Student: The target is an archaeal DUF1805 domain-containing protein: MVFIEQIKLKGGIALGLKFEMQHASLIVVKAERGFVMCGYLDISTAEKLGDVAVRVSGVNTFEDVLTAEVKSITPQAKELGITLGMRAKDALELMF

The starting antibody Fv, numbered sequentially along each chain, is: VH: QVQLVQSGAEVKKPGSSVKVSCKASGYTISRYEMHWVRQAPGQGLEWIGYIFLRLGSTEYNQKFKDKATITADESTNTAYMELSSLRSEDTAVYYCARNDGYGLYWGQGTLVTVSS VL: DIQMTQSPSTLSASVGDRVTITCSASSSVDFLHWYQQKPGKAPKLLIYTVSKLASGVPARFSGSGSGTEFTLTISSLQPDDFATYYCHQYGGGSLTFGQGTKVEVK

Predicted starting complex, target first:
Amino acid sequence: MVFIEQIKLKGGIALGLKFEMQHASLIVVKAERGFVMCGYLDISTAEKLGDVAVRVSGVNTFEDVLTAEVKSITPQAKELGITLGMRAKDALELMF
Amino acid sequence: QVQLVQSGAEVKKPGSSVKVSCKASGYTISRYEMHWVRQAPGQGLEWIGYIFLRLGSTEYNQKFKDKATITADESTNTAYMELSSLRSEDTAVYYCARNDGYGLYWGQGTLVTVSS
Amino acid sequence: DIQMTQSPSTLSASVGDRVTITCSASSSVDFLHWYQQKPGKAPKLLIYTVSKLASGVPARFSGSGSGTEFTLTISSLQPDDFATYYCHQYGGGSLTFGQGTKVEVK
Repeated sequence: MVFIEQIKLKGGIALGLKFEMQHASLIVVKAERGFVMCGYLDISTAEKLGDVAVRVSGVNTFEDVLTAEVKSITPQAKELGITLGMRAKDALELMF
Repeated sequence: QVQLVQSGAEVKKPGSSVKVSCKASGYTISRYEMHWVRQAPGQGLEWIGYIFLRLGSTEYNQKFKDKATITADESTNTAYMELSSLRSEDTAVYYCARNDGYGLYWGQGTLVTVSS
Repeated sequence: DIQMTQSPSTLSASVGDRVTITCSASSSVDFLHWYQQKPGKAPKLLIYTVSKLASGVPARFSGSGSGTEFTLTISSLQPDDFATYYCHQYGGGSLTFGQGTKVEVK
């Protein structure tokens, strides 16, 4: 099953994409200038592409993503003030 | 090149207050978390709290909620920490520290001595 | 809050020794960092995210571990390495430090 959802935040509207895999969901939440990825995705690839990206783990719903703590960041995300351990909702706010 | 330069040492009486400043250069303080950490003589490091102006957030270690007030002034690129109702056990070196995404980068520290 | 316990509290060593410092957490930790502090100086970041060396840190420093157990290793102690070392974590909206390990001249 595929789910697409608009997620209203203080700084703007993010777009959530969820694709149900076998044992977990592939989840991404995209803001204006970057995105949050789940554990299925590779942060080093996003870094090589020059993306503003952060990675969280252990998430199955869009609400899980928003409350999760950032586990890794790309250099471009770091330049926006995003930090390891930051709530992903706050990281998304810095991406508007 | 990023620098954090703190105000000079203070000697205070019990019951008074002190305001320590931390002037940043080489970056805009509103763009990153600014933390405060203390170290009592011969003791370890103790996190006080942080301010992040761009997110409009201020967070405190529960131990310090009634003791410390963290503020910042974008126009002077300076963060402040005010300590109230000083006691002798508040004698410590107080550090500001910027979280650059990977870890803390520290100012030189400010010694606050509380004695009668 | 997650409690961070370092071992040993004090370590006597000679130049050239292999030095190992451990940090145990009361629950699982993802973001463990190590700081070096010399007397009268501010702490300096050595290692972030368990094992990644901060800029300008010599290769003789390394970090390892996962879950609740973490290790800082100095492969061959140099005179500049006599200092106090702190582990540090961020989790659950708060930051905690280990109590420190002083590495001193034997």

Tutor: Every structure and every effect on binding here comes from a prediction, not a measurement.

Student: True or false: light-chain G91S/G92L strengthens binding to the target.

Tutor: True, predicted binding improves, and this variant becomes the parent. In CDR-L3, S91 hydrogen-bonds to target E69, which the glycine only grazed. Position 92 trades a backbone hydrogen bond to E69 for leucine packing against target E69 and R87, plus backbone bonds to G85 and R87. Both new side chains plausibly help anchor the loop.

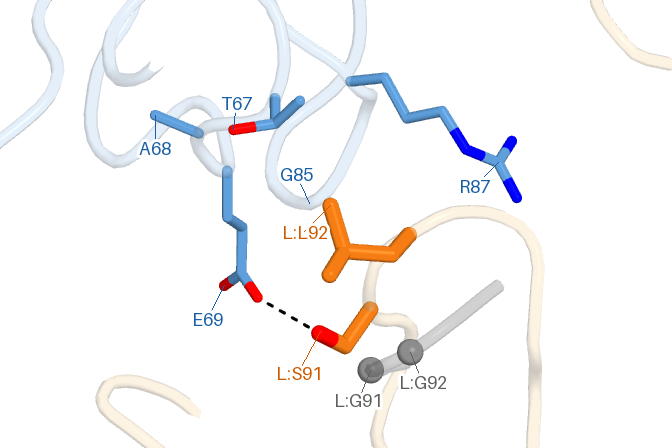
Light-chain G91S/G92L near target E69, G85 and R87, with the old binder laid onto the new pose (old side chains gray, new ones orange, target blue). The close-ups each come from a single predicted structure, whose polar contacts are dashed; a bond that most other predictions lack is treated as absent in the text.

Student: Consider heavy-chain Y50H/L55T. Does it raise, lower or preserve binding?

Tutor: It lowers predicted binding. In CDR-H2, Y50 only brushes target R87, and H50 makes no lasting contact. L55 rests against target D90 and L94, whereas T55 shifts to E93 and forms a backbone hydrogen bond to K10. The smaller, more polar threonine may cover that helix less well.

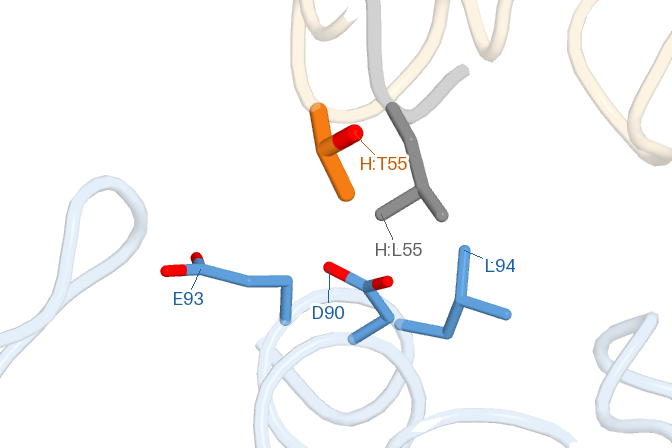
Heavy-chain L55T beside target D90, E93 and L94.

Student: Where does heavy-chain R54G with light-chain T49L/L92I stand relative to the parent?

Tutor: Behind it, by prediction. Heavy-chain G54 removes a positive charge near target R33, but also gives up the arginine's packing on L94. Light-chain L49 gains packing on target L84. Light-chain I92 still lies against target E69 and R87, but its backbone bonds to E69 instead of G85 and R87. The losses apparently outweigh the gains.

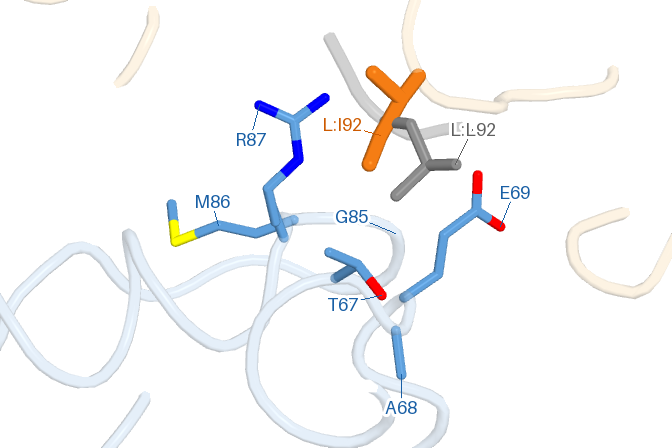
Light-chain L92I beside target E69, G85 and R87.

Student: What happens to binding if we go with heavy-chain R31Y and light-chain S91G/G93N?

Tutor: It is predicted to weaken. Heavy-chain R31, in CDR-H1, hydrogen-bonds to the backbone of target E79, while tyrosine merely skims L80 and G81. Light-chain G91 has no hydroxyl to offer target E69, and N93 finds no stable partner where glycine was already marginal. Light-chain L92 also loses its bond to target G85, so the cost may be spread over several sites.

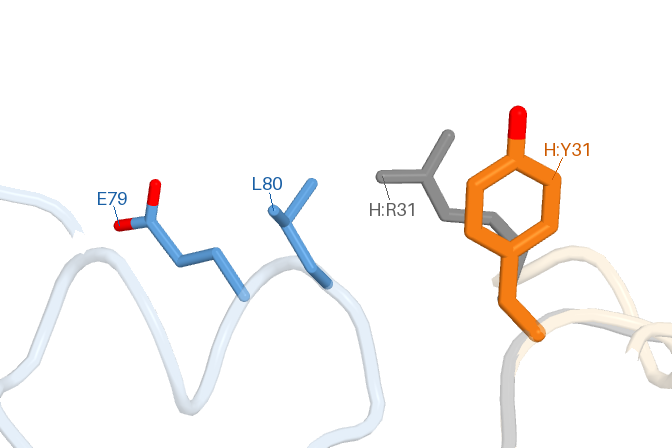
Heavy-chain R31Y near target E79 and L80.

Student: In what direction, if any, would heavy-chain G101S with light-chain Y90R move binding?

Tutor: Sharply downward in the prediction. G101, in CDR-H3, forms a backbone-to-backbone hydrogen bond with target L84, which serine loses. Light-chain R90 bonds to target T83 and the L84 backbone, where tyrosine made only light contact. Meanwhile, heavy-chain N99 comes away from target T83. Either larger residue could be displacing CDR-H3.

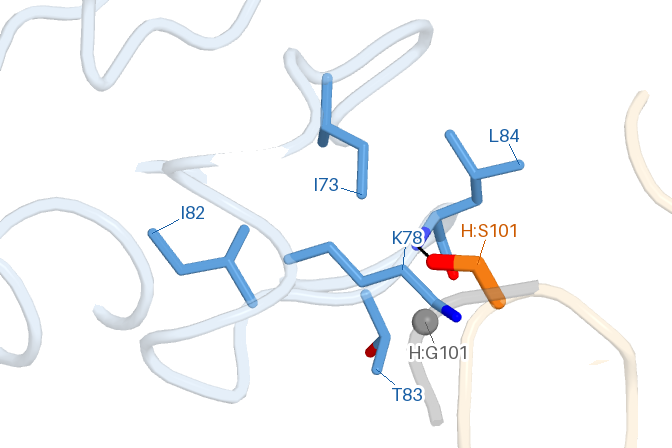
Heavy-chain G101S near target I73, T83 and L84.

Student: Can heavy-chain L55E with light-chain G93E be regarded as beneficial for engaging the target?

Tutor: No, it is predicted to be highly detrimental, and no reliable complex emerges. Heavy-chain L55 sits by target D90 and L94, with E93 nearby, so a glutamate there might be repelled. Light-chain G93 lies at the edge of target G85 and R87. Without a trustworthy structure, neither swap can be singled out.

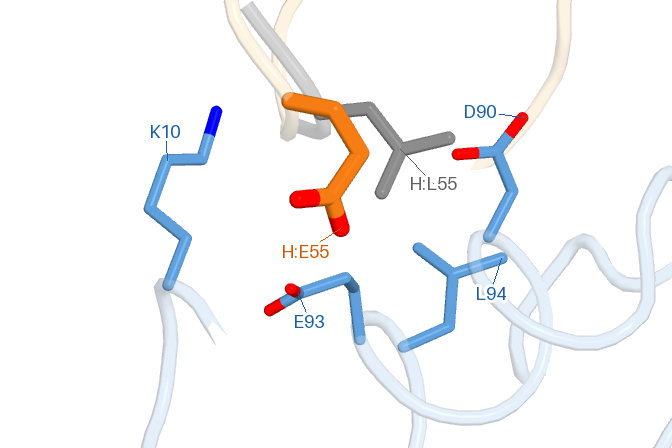
Heavy-chain L55E laid onto the earlier design's pose, near target K10, D90, E93 and L94.

Student: True or false: heavy-chain E33Q/S57T with light-chain F31Y strengthens binding.

Tutor: True in the model, and this is the new parent. In CDR-L1, F31 packs against target K71, L84 and G85. Tyrosine keeps the L84 contact and adds hydrogen bonds to E69 and the G85 backbone. Heavy-chain position 33 still only grazes target T83 and M86, and position 57 stays out of contact. The tyrosine is the most visible change, though the others could contribute.

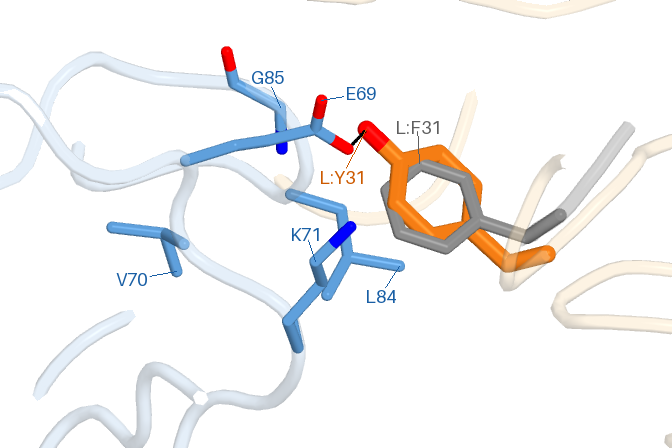
Light-chain F31Y among target E69, K71, L84 and G85.

Student: Consider heavy-chain L55A/N99Y. Does it raise, lower or preserve binding?

Tutor: It lowers predicted binding greatly, leaving no credible docked structure. Alanine is probably too short to replace leucine against target D90 and L94. In CDR-H3, a bulky tyrosine may not fit where N99 nestles against target T83.

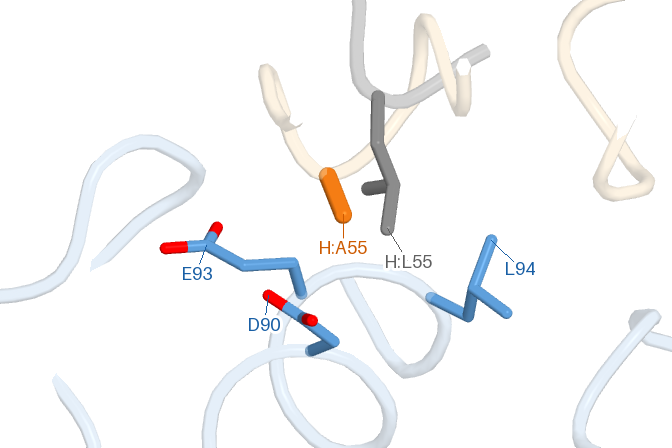
Heavy-chain L55A near target D90, E93 and L94.

Student: Where does heavy-chain N99D/D100G with light-chain Y31S stand against the parent?

Tutor: It is computed to fall behind. Heavy-chain D99 keeps the contact with target T83. G100 keeps a backbone bond to target K78 but loses the aspartate's salt bridge. Light-chain S31 hardly reaches target L84 and loses the tyrosine's bonds to E69 and G85. A new salt bridge from heavy-chain R31 to target E79 apparently cannot compensate.

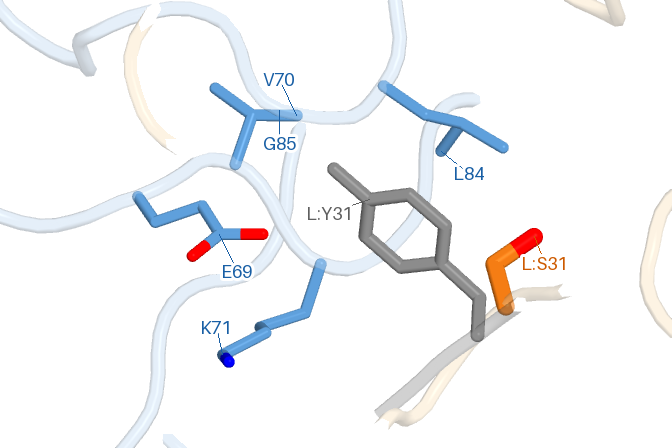
Light-chain Y31S near target E69, L84 and G85.

Student: What happens if we go with heavy-chain Q33E and light-chain L92S?

Tutor: Modelled binding gets weaker. Heavy-chain position 33 remains peripheral, though it regains a charge. Light-chain S92 still touches target E69 and R87, but its backbone bond moves from G85 to E69. Light-chain Y31 and Y90 also lose contacts with target G85, suggesting that leucine helps seat the light chain there.

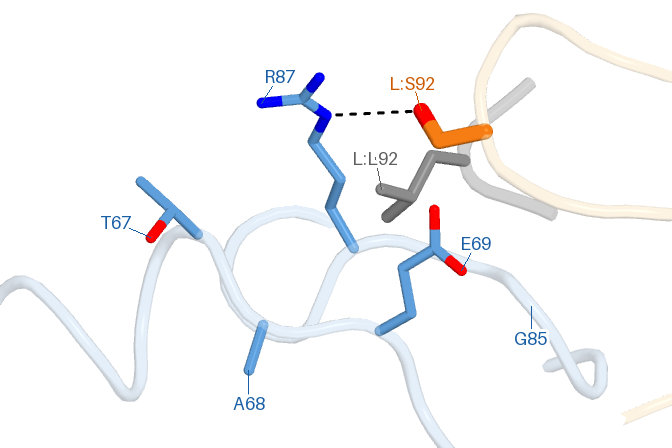
Light-chain L92S beside target E69, G85 and R87.

Student: In what direction would heavy-chain D100E/G101F with light-chain L92K move binding?

Tutor: Steeply downward, by prediction, with no dependable pose to inspect. Heavy-chain E100 lengthens the side chain that pairs with target K78, and F101 adds a ring where glycine bonds to target L84. Light-chain K92 puts a positive charge where leucine meets target E69 and R87. Crowding, or repulsion from R87, could be responsible.

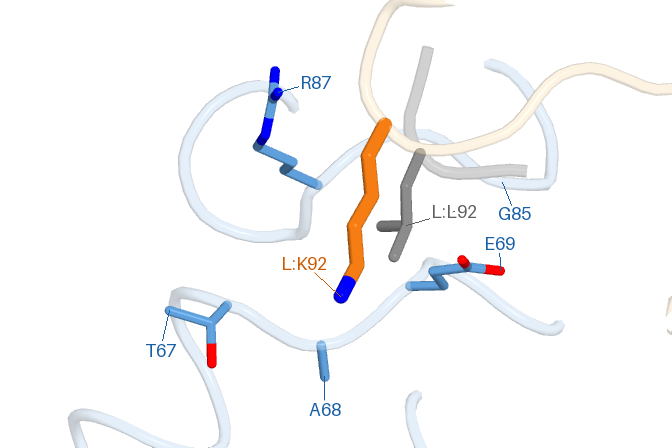
Light-chain L92K near target E69, G85 and R87.

Student: Can heavy-chain G101L with light-chain Q89E be regarded as beneficial?

Tutor: No, the predicted harm is large, and the binder's placement becomes uncertain. Leucine may block the close backbone approach of heavy-chain G101 to target L84. Light-chain Q89 only brushes target E69, but glutamate would bring like charges together.

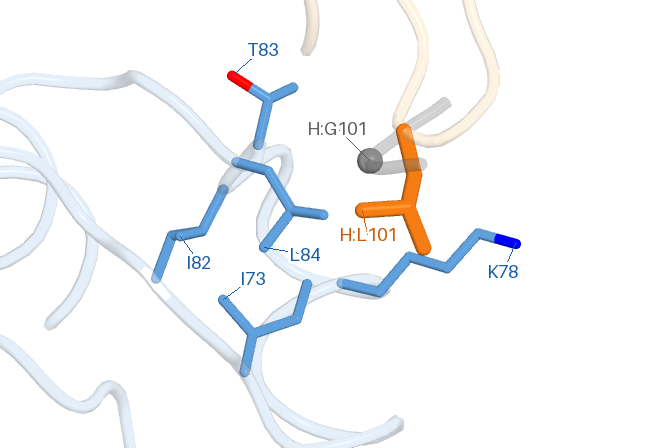
Heavy-chain G101L near target I73, T83 and L84.

Student: True or false: heavy-chain Y102F with light-chain D30V strengthens binding.

Tutor: False; predicted binding gets much weaker. Heavy-chain F102 packs against target I73, K78 and L84 just as tyrosine does. Light-chain V30 still touches target K71 but cannot form the aspartate's salt bridge. In CDR-H3, N99 loses its packing on target T83, and D100 and G101 lose their backbone bonds to K78 and L84. Either the missing charge or the missing hydroxyl may unsettle the fit.

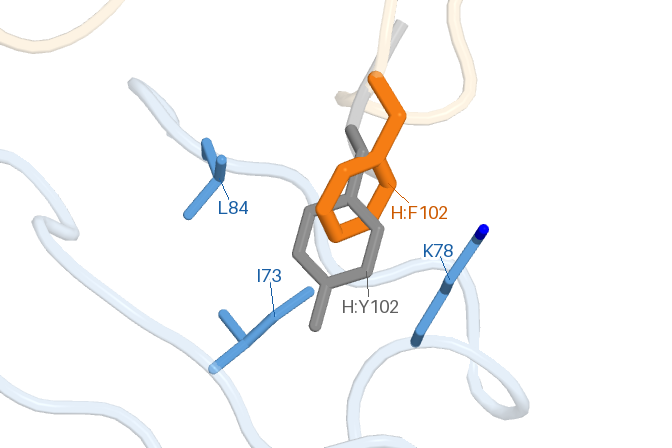
Heavy-chain Y102F against target I73, K78 and L84.

Student: Consider heavy-chain Y32F with light-chain Y31I. Does it raise, lower or preserve binding?

Tutor: It raises predicted binding, so this becomes the parent. Heavy-chain F32 stays against target G81 but loses the hydrogen bond to the K78 backbone. Light-chain I31 gives up bonds to target E69 and G85 and packs against E69, K71 and L84. Isoleucine may fit well between the leucine and the carbon stems of those charged residues. Hydrogen bonds cost energy to take out of water, so losing some need not hurt.

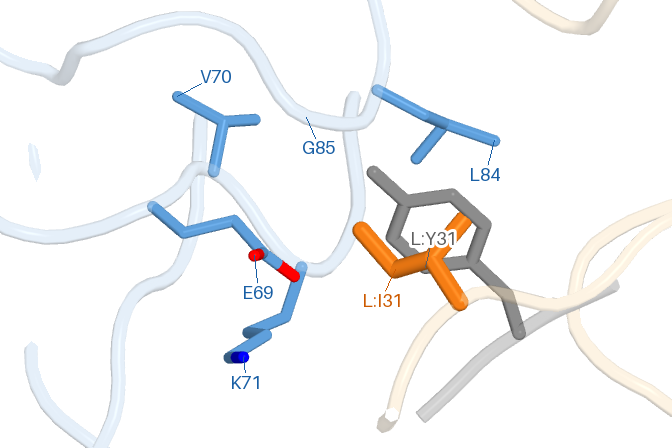
Light-chain Y31I among target E69, K71 and L84.

Student: Where does heavy-chain R31T with light-chain I31Y stand relative to the parent?

Tutor: Behind it in the prediction. Heavy-chain position 31 only skims target E79, L80 and G81 with either residue. Light-chain Y31 now packs on target K71 and bonds to its backbone, without isoleucine's packing on E69 and L84. That supports a preference for isoleucine, although the lost arginine charge may matter too.

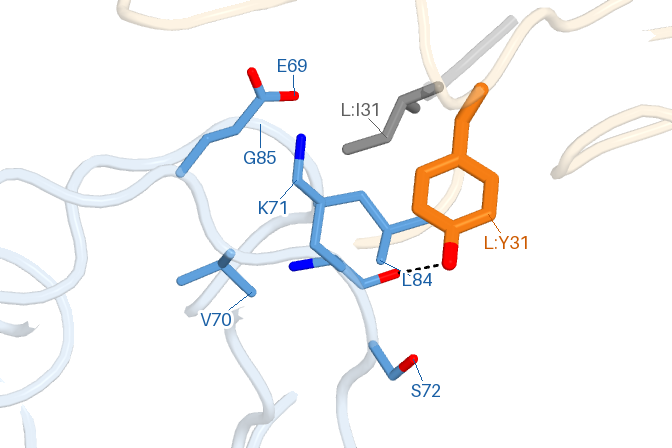
Light-chain I31Y near target E69, K71 and L84.

Student: What happens if we go with heavy-chain L55I/N99Q?

Tutor: Computed binding gets far weaker. I55 still meets target D90 and L94, Q99 still meets T83, and heavy-chain E59 even gains a salt bridge to target R87. The contacts do not explain the drop, though altered branching or length could strain a close fit.

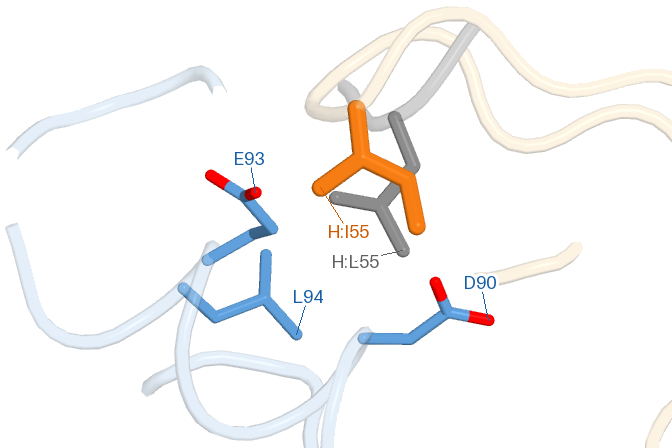
Heavy-chain L55I beside target D90, E93 and L94.

Student: In what direction would light-chain I31F/L92G move binding?

Tutor: Downward, according to the model. Both swaps restore starting residues. F31 packs on target L84 and G85 but leaves E69 and K71. G92 loses the packing on target E69 and R87 and bonds to E69 instead of G85. The light chain seems to cover this patch less fully.

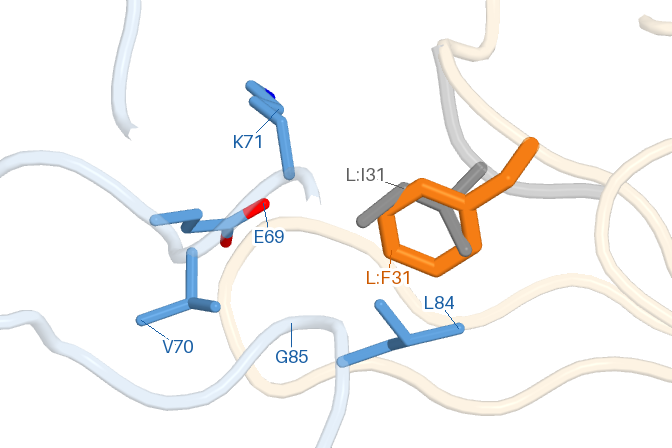
Light-chain I31F near target E69, K71, L84 and G85.

Student: Can heavy-chain F32Y/G101Y be regarded as beneficial?

Tutor: No, it is predicted to be strongly detrimental. Y32 lies against target G81 as phenylalanine does. Y101 packs on target I73, K78 and L84, but the backbone bond to L84 disappears. Heavy-chain N99 leaves target T83, D100 loses its K78 salt bridge, and Y102 leaves I73. The new ring probably pushes its neighbours out of place.

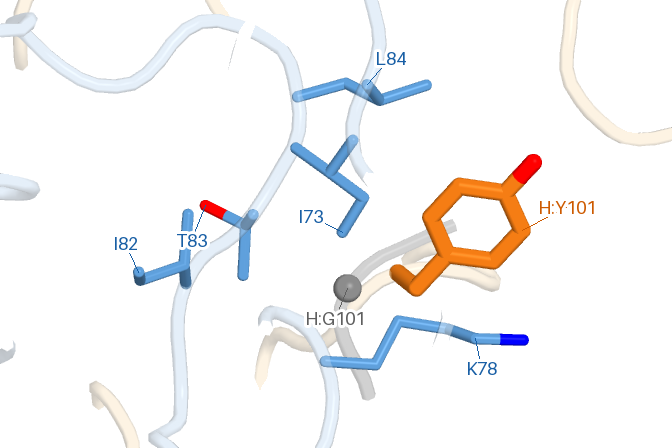
Heavy-chain G101Y among target I73, K78 and L84.

Student: Which design comes out best overall?

Tutor: The one carrying heavy-chain Y32F/E33Q/S57T and light-chain F31I/G91S/G92L. Its interface is modelled with confidence, and its predicted binding is far better than at the start: VH: QVQLVQSGAEVKKPGSSVKVSCKASGYTISRFQMHWVRQAPGQGLEWIGYIFLRLGTTEYNQKFKDKATITADESTNTAYMELSSLRSEDTAVYYCARNDGYGLYWGQGTLVTVSS VL: DIQMTQSPSTLSASVGDRVTITCSASSSVDILHWYQQKPGKAPKLLIYTVSKLASGVPARFSGSGSGTEFTLTISSLQPDDFATYYCHQYSLGSLTFGQGTKVEVK

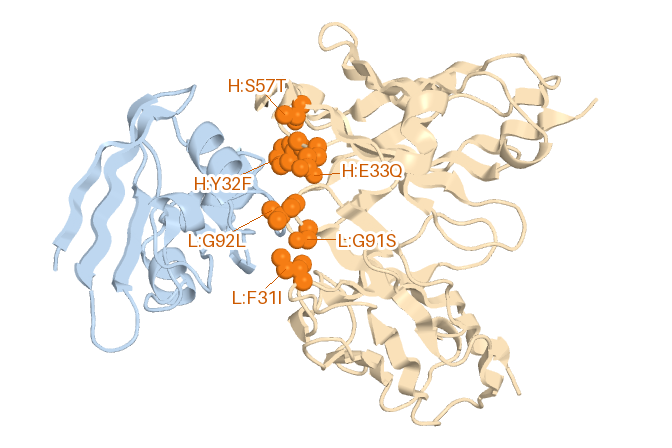
The final complex, with the target pale blue, the binder pale orange and side chains that differ from the start as orange spheres.

Student: What does this target want from a binder?

Tutor: The predictions favor backbone pairing with target L84 and G85, supplied by heavy-chain G101 and light-chain L92, with well-fitted packing around it. On the light chain, that means isoleucine at 31 against target E69, K71 and L84, leucine at 92 against E69 and R87, and serine at 91 bonding to E69. On the heavy chain, it means F32 and F52 against target G81, R54 and L55 against L94, N99 against T83, and Y102 against I73 and K78. Aspartates at light-chain 30 and heavy-chain 100 pair with target K71 and K78.

The predictions disfavor any side chain tried at heavy-chain 101, larger residues at heavy-chain 99, replacing either leucine, removing those aspartates, and adding acids near target E69 or D90. Because the swaps come in groups, each preference is an inference, best supported where it recurs, as at heavy-chain 55 and 101 and light-chain 92.